Engineer: The target is dihydroneopterin aldolase from Halorubrum, and the binder is a nanobody of 120 residues.

Target sequence: MATDAQQACFEAGIKFGSLYHQFAGTPVSPSSTRSLEAAMAESIENQPFCESVTVAIRDDRVADAIDHENDYTELTGSLMDVEMRIEHEGVTVHTRMTMTDGYPLMEIVSIGDD

Starting nanobody: EVQLAESGGGLVEPGGSLRLSCAASGRTYSISRMGWGRQAPGKQRELVATISRTGYTKYVDSVKGRFTISRDNAKNTVYLQMNSLKPEDTAVYYCNAELMLGFGREEDSWGQGTQVTVSS

Backbone model:
């Protein structure tokens, strides 16, 4: 039988996959980053086991990604940092996605009881 | 950016019951855990009951079995059912919300408080 910590980690993987596949490719500009962050967090937080989701779309990276032919770019993992707290039966897993060595790496920050 | 509005306090006899309510507004998606603290005269505020977004509850020993915290996420509202009240429960009760701002930033938001008085 899987432990509560193992289950919470599995759910965190599912939630990162859901967040990425639901929102990658979404048009984004510096004027839309705050509303998109809120929509992403709310969407994932409505799912089971989600205690909290925080999305930080990096305005400087968005600006750098916009080419001279457009006033927007498409959201990718490289343009954002994400943190999630996933809770299963009282066990909380804190996870994050940040750019690490050119890759938006998803990792477990800590596992613990509250 | 999160506002908390408490209600339901009042005067009650020992052994009586009260139900506190707290409605949250503003940036409510940043709220993870909600709860109730209380501050009796001359004492520091203490957190007495908490409930996570997923429904996991914790209580201090002095209120276990007498107080029940519950949460309606659709209404962004938390409740504290207080039964078998004792004079020692007399305090100002404050709603609490833990805000997850991310990336090492966490903070608490507190309401204005509602007075609960247990007296003969």
């Amino acid at each position: 039988m899987a432990t509560d910590a193992q289950q919470a980690c599995f759910e965190a993987g599912i939630k990162f996959g859901s967040l990425y596949h639901q929102f990658a490719g979404t048009p984004v500009s510096p004027s839309s980053t705050r509303s998109l962050e809120a929509a992403m967090a709310e969407s994932i937080e409505n799912q089971p086991f989600c205690e909290s989701v925080t999305v930080a779309i990096r305005d400087d990276r968005v600006a750098d990604a916009i080419d001279h032919e457009n006033d927007y770019t498409e959201l990718t993992g490289s343009l954002m940092d994400v943190e999630m707290r996933i809770e299963h039966e009282g066990v909380t897993v804190h996870t994050r996605m940040t750019m690490t060595d050119g890759y938006p790496l998803m990792e477990i920050v800590s596992i613990g009881d509250d | 950016e999160v506002q908390l509005a408490e209600s339901g306090g009042g005067l009650v006899e020992p052994g009586g019951s009260l139900r506190l309510s707290c409605a949250a507004s503003g940036r409510t998606y940043s709220i993870s855990r909600m709860g109730w603290g209380r501050q009796a005269p001359g004492k520091q505020r203490e957190l007495v009951a908490t409930i996570s977004r997923t429904g996991y509850t914790k209580y201090v020993d002095s209120v276990k079995g007498r107080f029940t915290i519950s949460r309606d996420n659709a209404k962004n509202t938390v409740y504290l059912q207080m039964n078998s009240l004792k004079p020692e429960d007399t305090a100002v009760y404050y709603c609490n919300a833990e805000l997850m701002l991310g990336f090492g930033r966490e903070e608490d938001s507190w309401g204005q408080g509602t007075q609960v008085t247990v007296s003969s």

What is the site like?

Analyst: It spans several strands, nearby loops and a helix, and is rich in acidic residues, with a few arginines among them. The structures, and every verdict on whether a mutation helps, harms or preserves binding, are computed rather than measured. Numbering runs sequentially along each chain, without an antibody scheme.

Engineer: Each candidate mutates the nanobody and is compared with the best design so far. Is Glu106Pro an upgrade?

Analyst: No, a predicted downgrade. Glu106, in CDR3, forms a salt bridge with the target's Arg85, while the proline candidate has no reliable pose. Proline removes the charge and restricts the backbone, and either could matter.

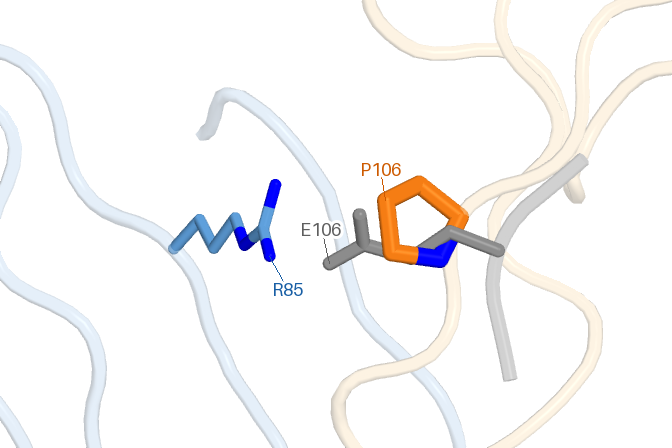
Glu106Pro beside the target's Arg85, with the old side chain gray, the new one orange and target residues blue. Throughout, dashed lines are the polar contacts of just the one model drawn; the text counts only contacts that most of the models share.

Engineer: Would Arg53His tighten or loosen the grip on the target?

Analyst: Loosen it, the prediction says. Arg53, in CDR2, makes a salt bridge with the target's Glu45 and hydrogen bonds with its Glu51. Histidine is shorter and mostly neutral, so it probably cannot keep that bridge, and its binding arrangement is uncertain.

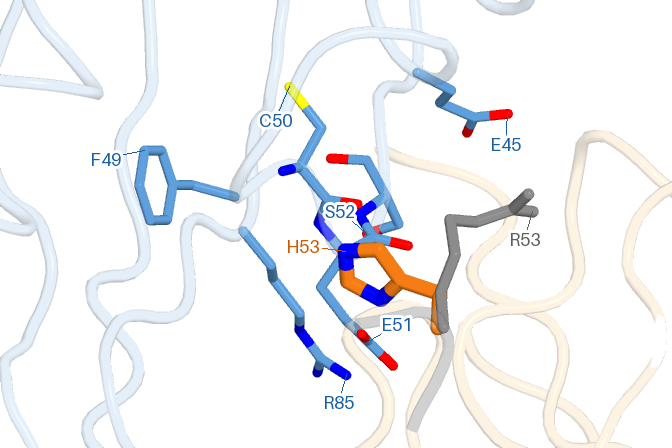
Arg53His overlaid on the earlier pose, near the target's Glu45 and Glu51.

Engineer: Sort Thr54Gly into one of three bins: stronger binder, weaker binder, or no change.

Analyst: Weaker binder, as modelled. This CDR2 threonine rests against the target's Phe49 and hydrogen bonds to its Glu87 and, through the backbone, its Glu51. Glycine offers neither a hydroxyl nor a packing surface, which may explain why no convincing complex emerges.

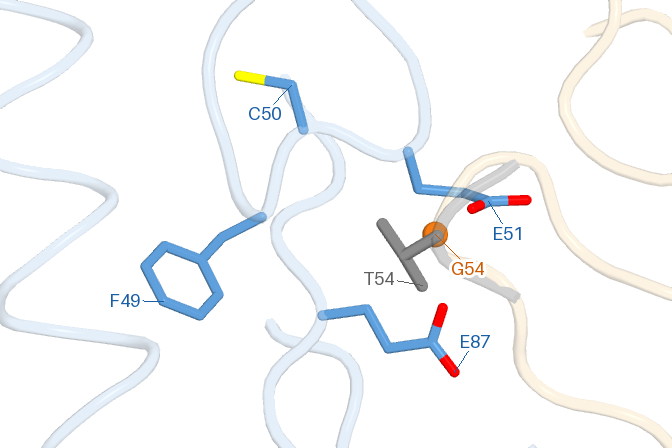
Thr54Gly overlaid on the earlier pose, near the target's Phe49, Glu51 and Glu87.

Engineer: Is Arg33His an upgrade?

Analyst: No, it is computed to be a downgrade, with no dependable pose. Arg33, in CDR1, only grazes the target's Glu51 and Asp114, so direct contacts explain little. Its positive charge may still help near those acids.

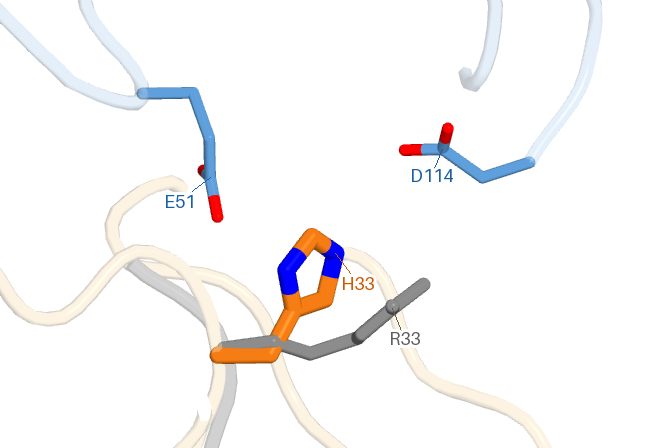
Arg33His overlaid on the earlier pose, with the target's Glu51 and Asp114.

Engineer: Would Ser32Lys tighten or loosen the grip?

Analyst: It is expected to loosen it. Ser32, in CDR1, sits against the target's Glu51. Lysine might seem a natural partner for that acid, but the candidate cannot be placed with confidence. Perhaps the spot has too little room for a longer side chain.

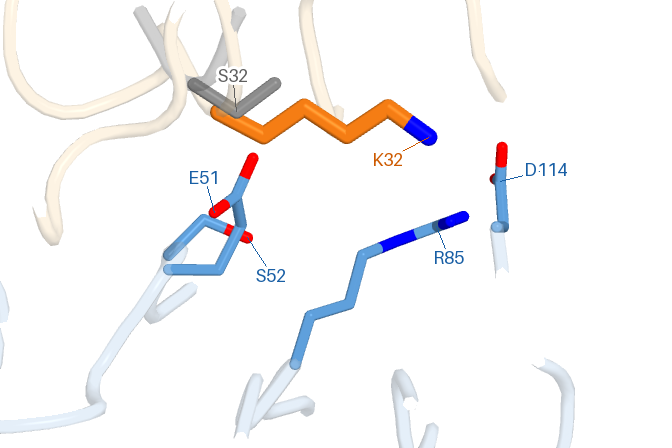
Ser32Lys with the target's Glu51, Ser52, Arg85 and Asp114.

Engineer: Which bin takes Glu98Thr: stronger, weaker or no change?

Analyst: Weaker, by prediction, and its pose is unresolved. Glu98, in CDR3, has no consistent contact with the target in the starting design, so the contacts do not account for this result.

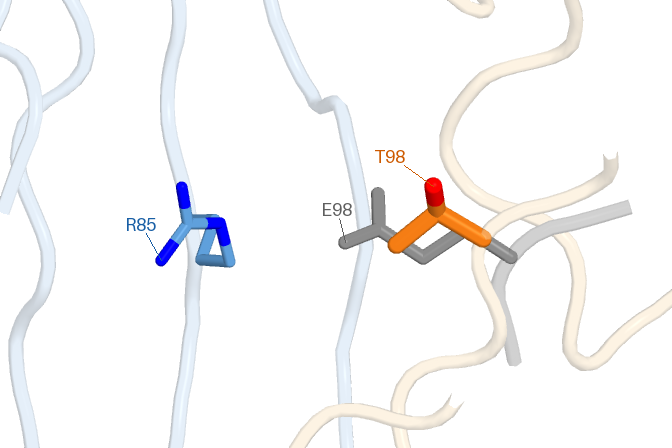
Glu98Thr and the target's Arg85.

Engineer: Does Tyr56Asp count as an upgrade?

Analyst: No, a modelled downgrade. Tyr56, in CDR2, lies against the target's Gly90. Aspartate gives up the broad ring and brings negative charge to an acidic region, and either might contribute to the lack of a settled pose.

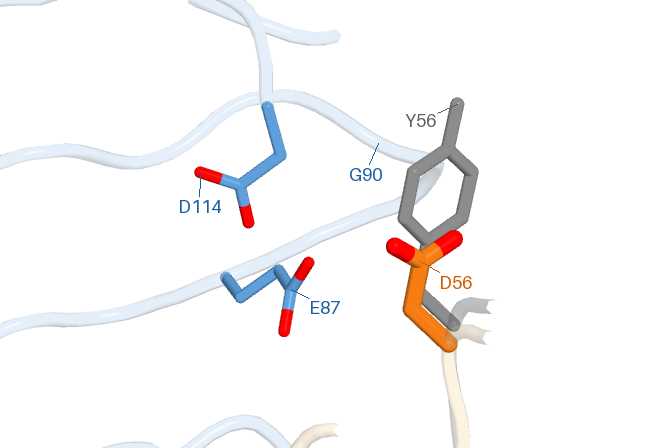
Tyr56Asp near the target's Glu87, Gly90 and Asp114.

Engineer: Would Lys58Glu make the grip tighter or looser?

Analyst: Looser, in the predictions. Lys58, in CDR2, hydrogen bonds to the backbone of Asp114, the last residue of the target chain. Glutamate cannot donate that bond and could be repelled there. No trustworthy arrangement is found for it.

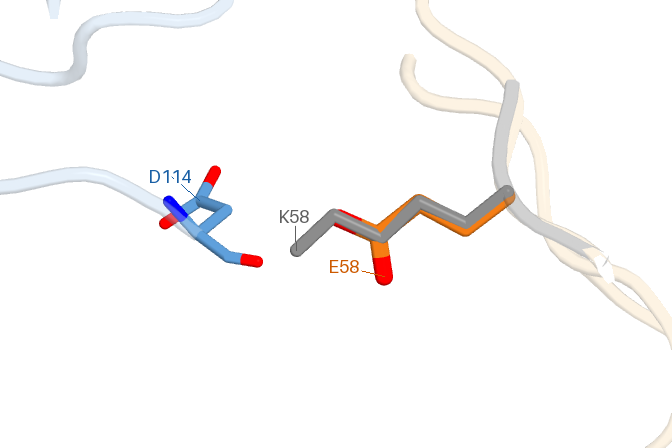
Lys58Glu overlaid on the earlier pose, beside the target's Asp114.

Engineer: Sort Ser32Thr: stronger binder, weaker binder, or no change?

Analyst: A weaker binder is predicted. Threonine keeps serine's hydroxyl and adds only a methyl group, yet the pose becomes doubtful. Together with the lysine result, that suggests little tolerance for extra bulk against the target's Glu51.

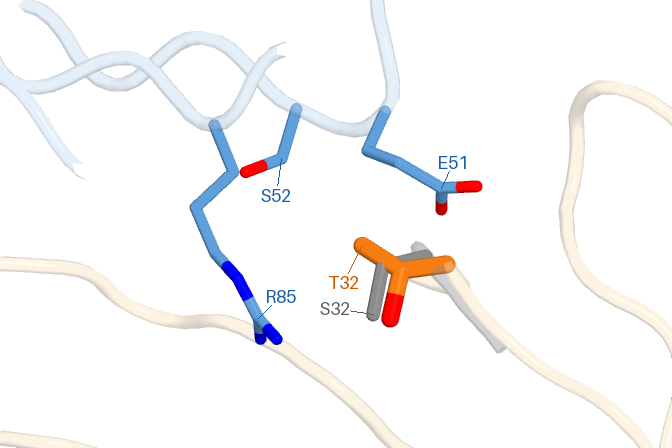
Ser32Thr with the target's Glu51, Ser52 and Arg85.

Engineer: Is Ser52Phe an upgrade?

Analyst: No, a downgrade is expected. The nanobody's Ser52, in CDR2, hydrogen bonds to the target's Glu87. Phenylalanine puts a large nonpolar ring among acidic side chains, and crowding is a plausible reason that it has no clear binding mode.

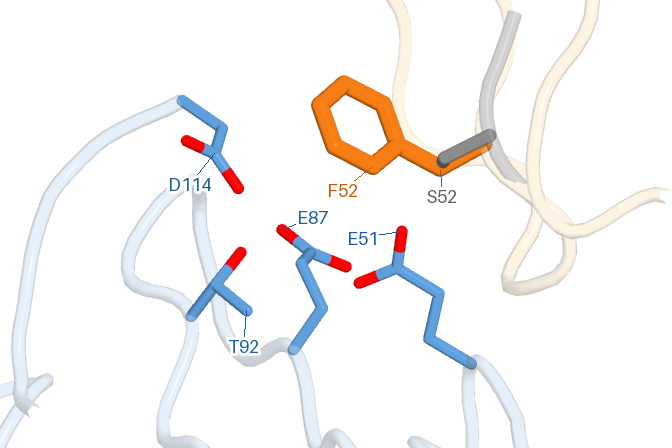
Ser52Phe among the target's Glu51, Glu87, Thr92 and Asp114.

Engineer: Would Glu106Tyr tighten or loosen the hold?

Analyst: Loosen it, computationally, again without a reliable pose. Tyrosine leaves the backbone freer than proline does, but neither can form the salt bridge with the target's Arg85. That points to the negative charge as the useful feature.

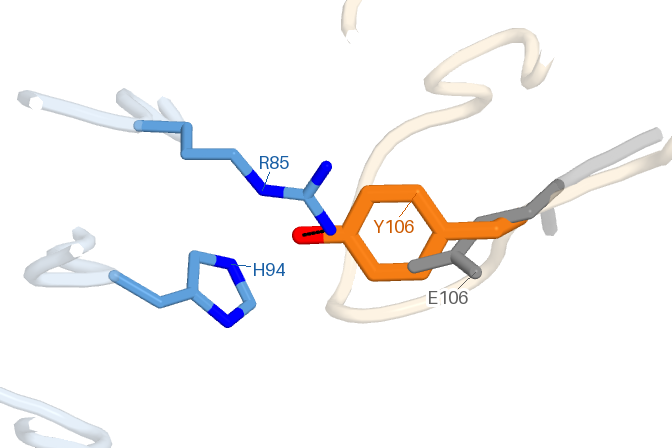
Glu106Tyr near the target's Arg85 and His94.

Engineer: Where does Gly102Ser go: stronger, weaker or no change?

Analyst: Into the weaker bin, as predicted. Gly102, in CDR3, just brushes the target's Thr54 and Glu83, and the serine candidate's placement is uncertain. Serine may cost some loop flexibility while offering little in return, though the contacts do not settle it.

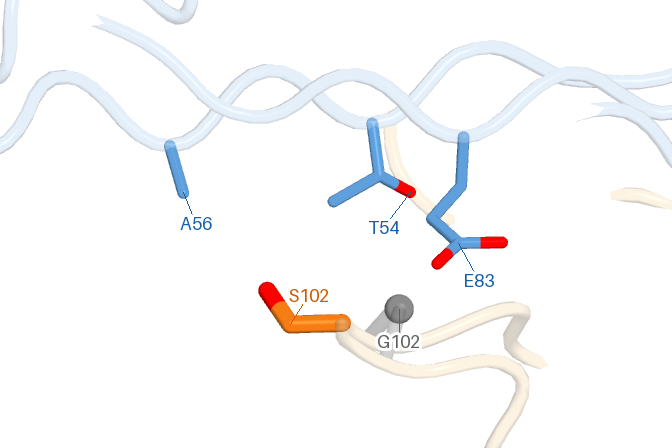
Gly102Ser near the target's Thr54, Ala56 and Glu83.

Engineer: Is Arg53Ser an upgrade?

Analyst: No, a computed downgrade, with no credible complex. Serine lacks the length and charge to pair with the target's Glu45. As with histidine, the likely cost is arginine's salt bridge and its packing against the target's Glu45 and Glu51.

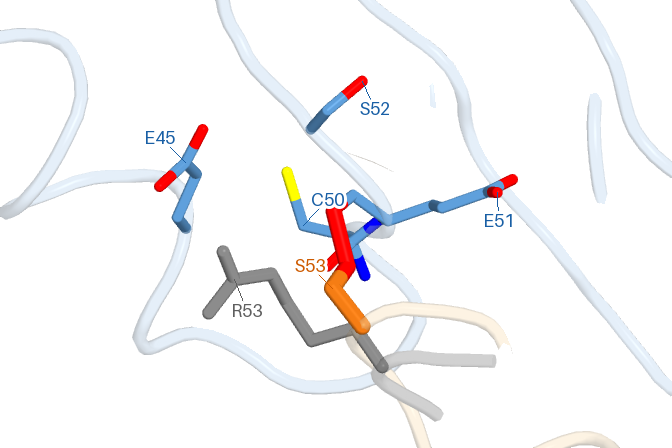
Arg53Ser with the target's Glu45, Cys50, Glu51 and Ser52.

Engineer: Would Tyr29Phe tighten or loosen the grip?

Analyst: The modelled grip loosens, and the pose is left in doubt. Tyr29, in CDR1, leans on Ala38 and Glu42 of the target's helix. Phenylalanine removes only the hydroxyl, and no hydrogen bond to the target is seen from that group, so the cause is unclear.

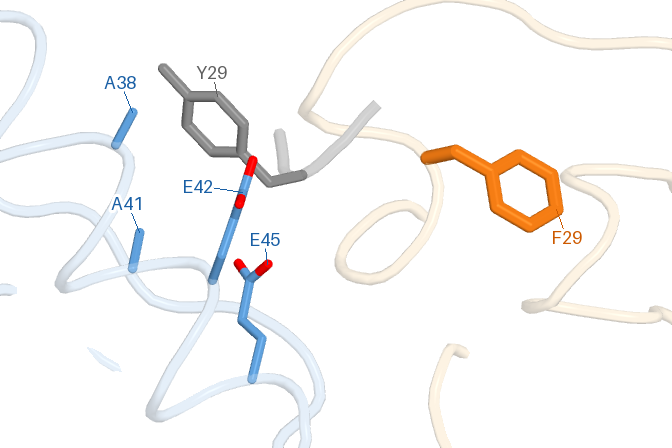
Tyr29Phe overlaid on the earlier pose, by the target's Ala38, Ala41, Glu42 and Glu45.

Engineer: Sort Gly102Arg: stronger binder, weaker binder, or no change?

Analyst: Stronger binder, as predicted, and it becomes the best design so far. Where glycine hardly met the target, arginine forms a salt bridge with the target's Glu37, lies against its Ala56 and hydrogen bonds to the backbone of its Ile57. Serine could not supply that reach or charge.

There are apparent costs. The new arginine comes close to the target's like-charged Arg34. The nanobody's Phe103 also loses its packing on the target's Val82 and Glu83 and its backbone hydrogen bond to the latter, while picking up contact with the target's Arg58. The gains seem to outweigh these.

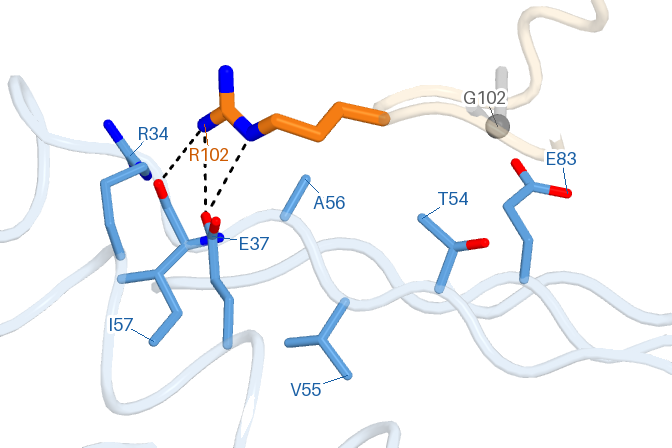
Gly102Arg with the target's Arg34, Glu37, Ala56 and Ile57.

Engineer: With Gly102Arg carried forward, is Ser52Gly an upgrade?

Analyst: Yes, a large predicted upgrade, and the new best design so far. Glycine surrenders the hydrogen bond to the target's Glu87 and only skims its Glu51. But the nanobody's Ser32 now hydrogen bonds to that Glu51, and its Thr54 gains packing against it. A salt bridge between the nanobody's Glu98 and the target's Arg85, present in the Gly102Arg design, is lost.

My inference is that removing the side chain lets neighboring residues settle around the target's Glu51, which also fits the poorer result with bulky phenylalanine.

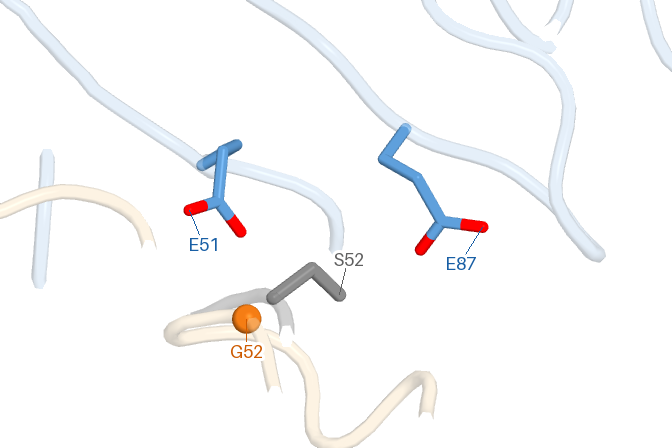
Ser52Gly with the target's Glu51 and Glu87.

Engineer: On top of Ser52Gly + Gly102Arg, would Lys58Tyr tighten or loosen the grip?

Analyst: Loosen it greatly, according to the prediction. Lysine here both touches the target's Asp114 and hydrogen bonds to its backbone, whereas the tyrosine candidate has no firm pose. Neutral tyrosine and acidic glutamate both fare worse, suggesting that the chain end prefers a flexible, positive donor.

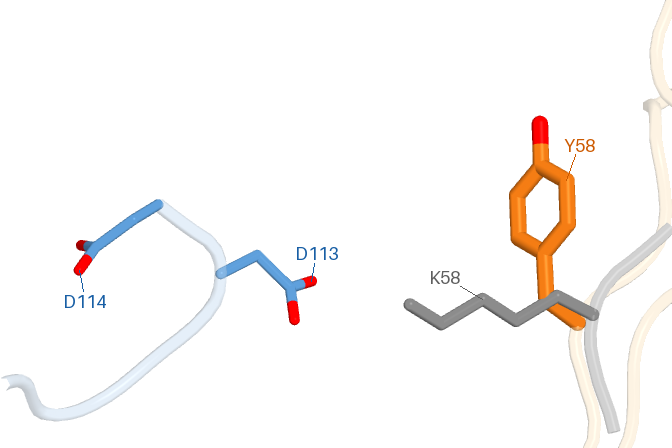
Lys58Tyr beside the target's Asp113 and Asp114.

Engineer: Which bin for Ser32Asn: stronger, weaker or no change?

Analyst: A much weaker binder, as computed. Asparagine trades serine's hydrogen bond and packing with the target's Glu51 for contact with the target's Ser52. The nanobody's Arg33, Arg53 and Thr54 all lose their backbone hydrogen bonds to that Glu51. Arg33 gains a salt bridge to it and Thr54 a different hydrogen bond, but these evidently do not compensate. Once more, a residue larger than serine seems to disturb a close fit.

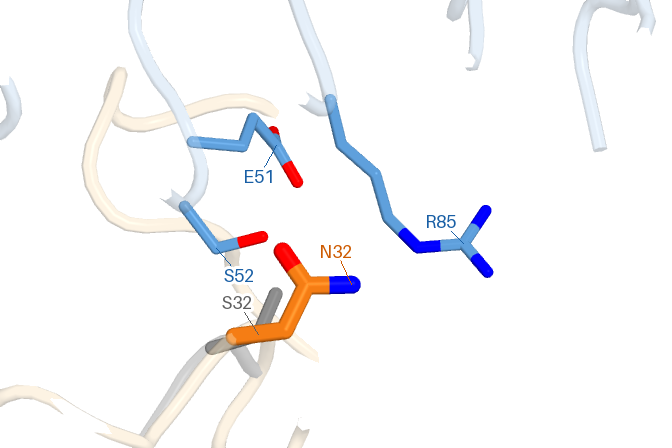
Ser32Asn with the target's Glu51, Ser52 and Arg85.

Engineer: Is Tyr56Ile an upgrade?

Analyst: No, a predicted downgrade. In the best design so far, tyrosine covers the target's Glu87, Glu89 and Gly90, while isoleucine reaches only Glu87. The nanobody's Lys58 also loses its hold on the target's Asp114. Since isoleucine and aspartate both do worse, the ring's breadth probably matters, and it may help position that lysine.

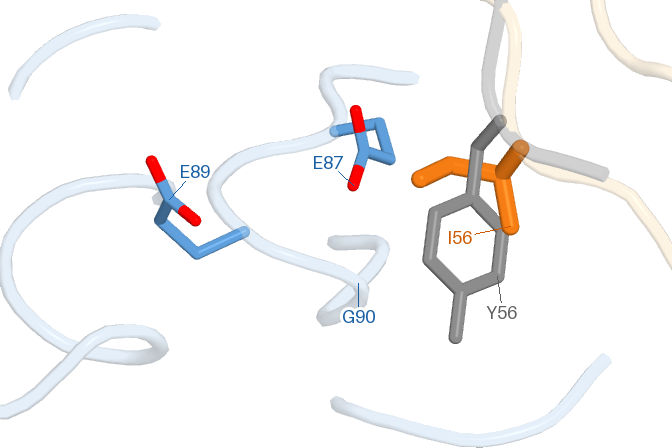
Tyr56Ile against the target's Glu87, Glu89 and Gly90.

Engineer: Which design comes out best overall?

Analyst: The one with Ser52Gly + Gly102Arg. It is predicted to bind far better than the starting nanobody, though confidence in its modelled interface is only moderate.

Final sequence: EVQLAESGGGLVEPGGSLRLSCAASGRTYSISRMGWGRQAPGKQRELVATIGRTGYTKYVDSVKGRFTISRDNAKNTVYLQMNSLKPEDTAVYYCNAELMLRFGREEDSWGQGTQVTVSS

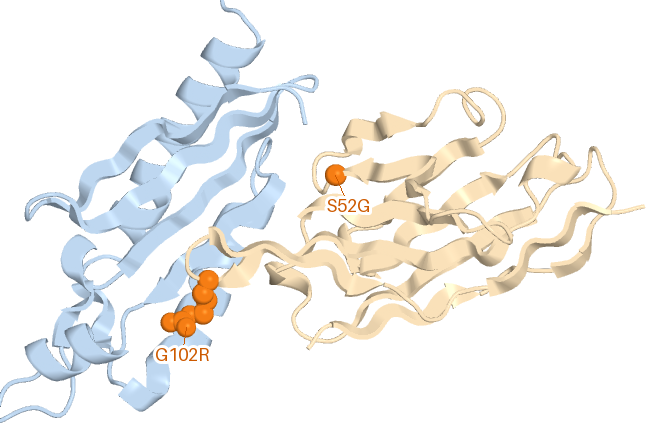
The whole final complex, with the target pale blue, the nanobody pale orange and the mutated positions, Ser52Gly and Gly102Arg, as orange spheres.

Engineer: What does this target want from a binder?

Analyst: The predictions favor a close fit around the target's Glu51, which takes backbone hydrogen bonds from the nanobody's Arg33, Arg53 and Thr54. That fit seems to need small binder residues nearby, serine at 32 and glycine at 52, with Thr54 also reaching the target's Phe49 and Glu87.

They also favor long, charged side chains with specific partners. The nanobody's Arg53 and Arg102 pair with the target's Glu45 and Glu37, its Lys58 meets the target's Asp114, and its Glu106 pairs with the target's Arg85. Tyrosines are preferred at binder positions 29 and 56, against the helix and the loop around the target's Gly90. The nanobody's Met100 and Phe103 add packing on the strands, although no candidate tests them.

The predictions argue against adding bulk at binder positions 32 and 52, removing those paired charges or shrinking Tyr56. They also favor keeping the nanobody's Glu98, for reasons the contacts leave unclear. Positive charge alone is not enough on this acidic surface: it appears to help where the side chain has both room and a partner within reach.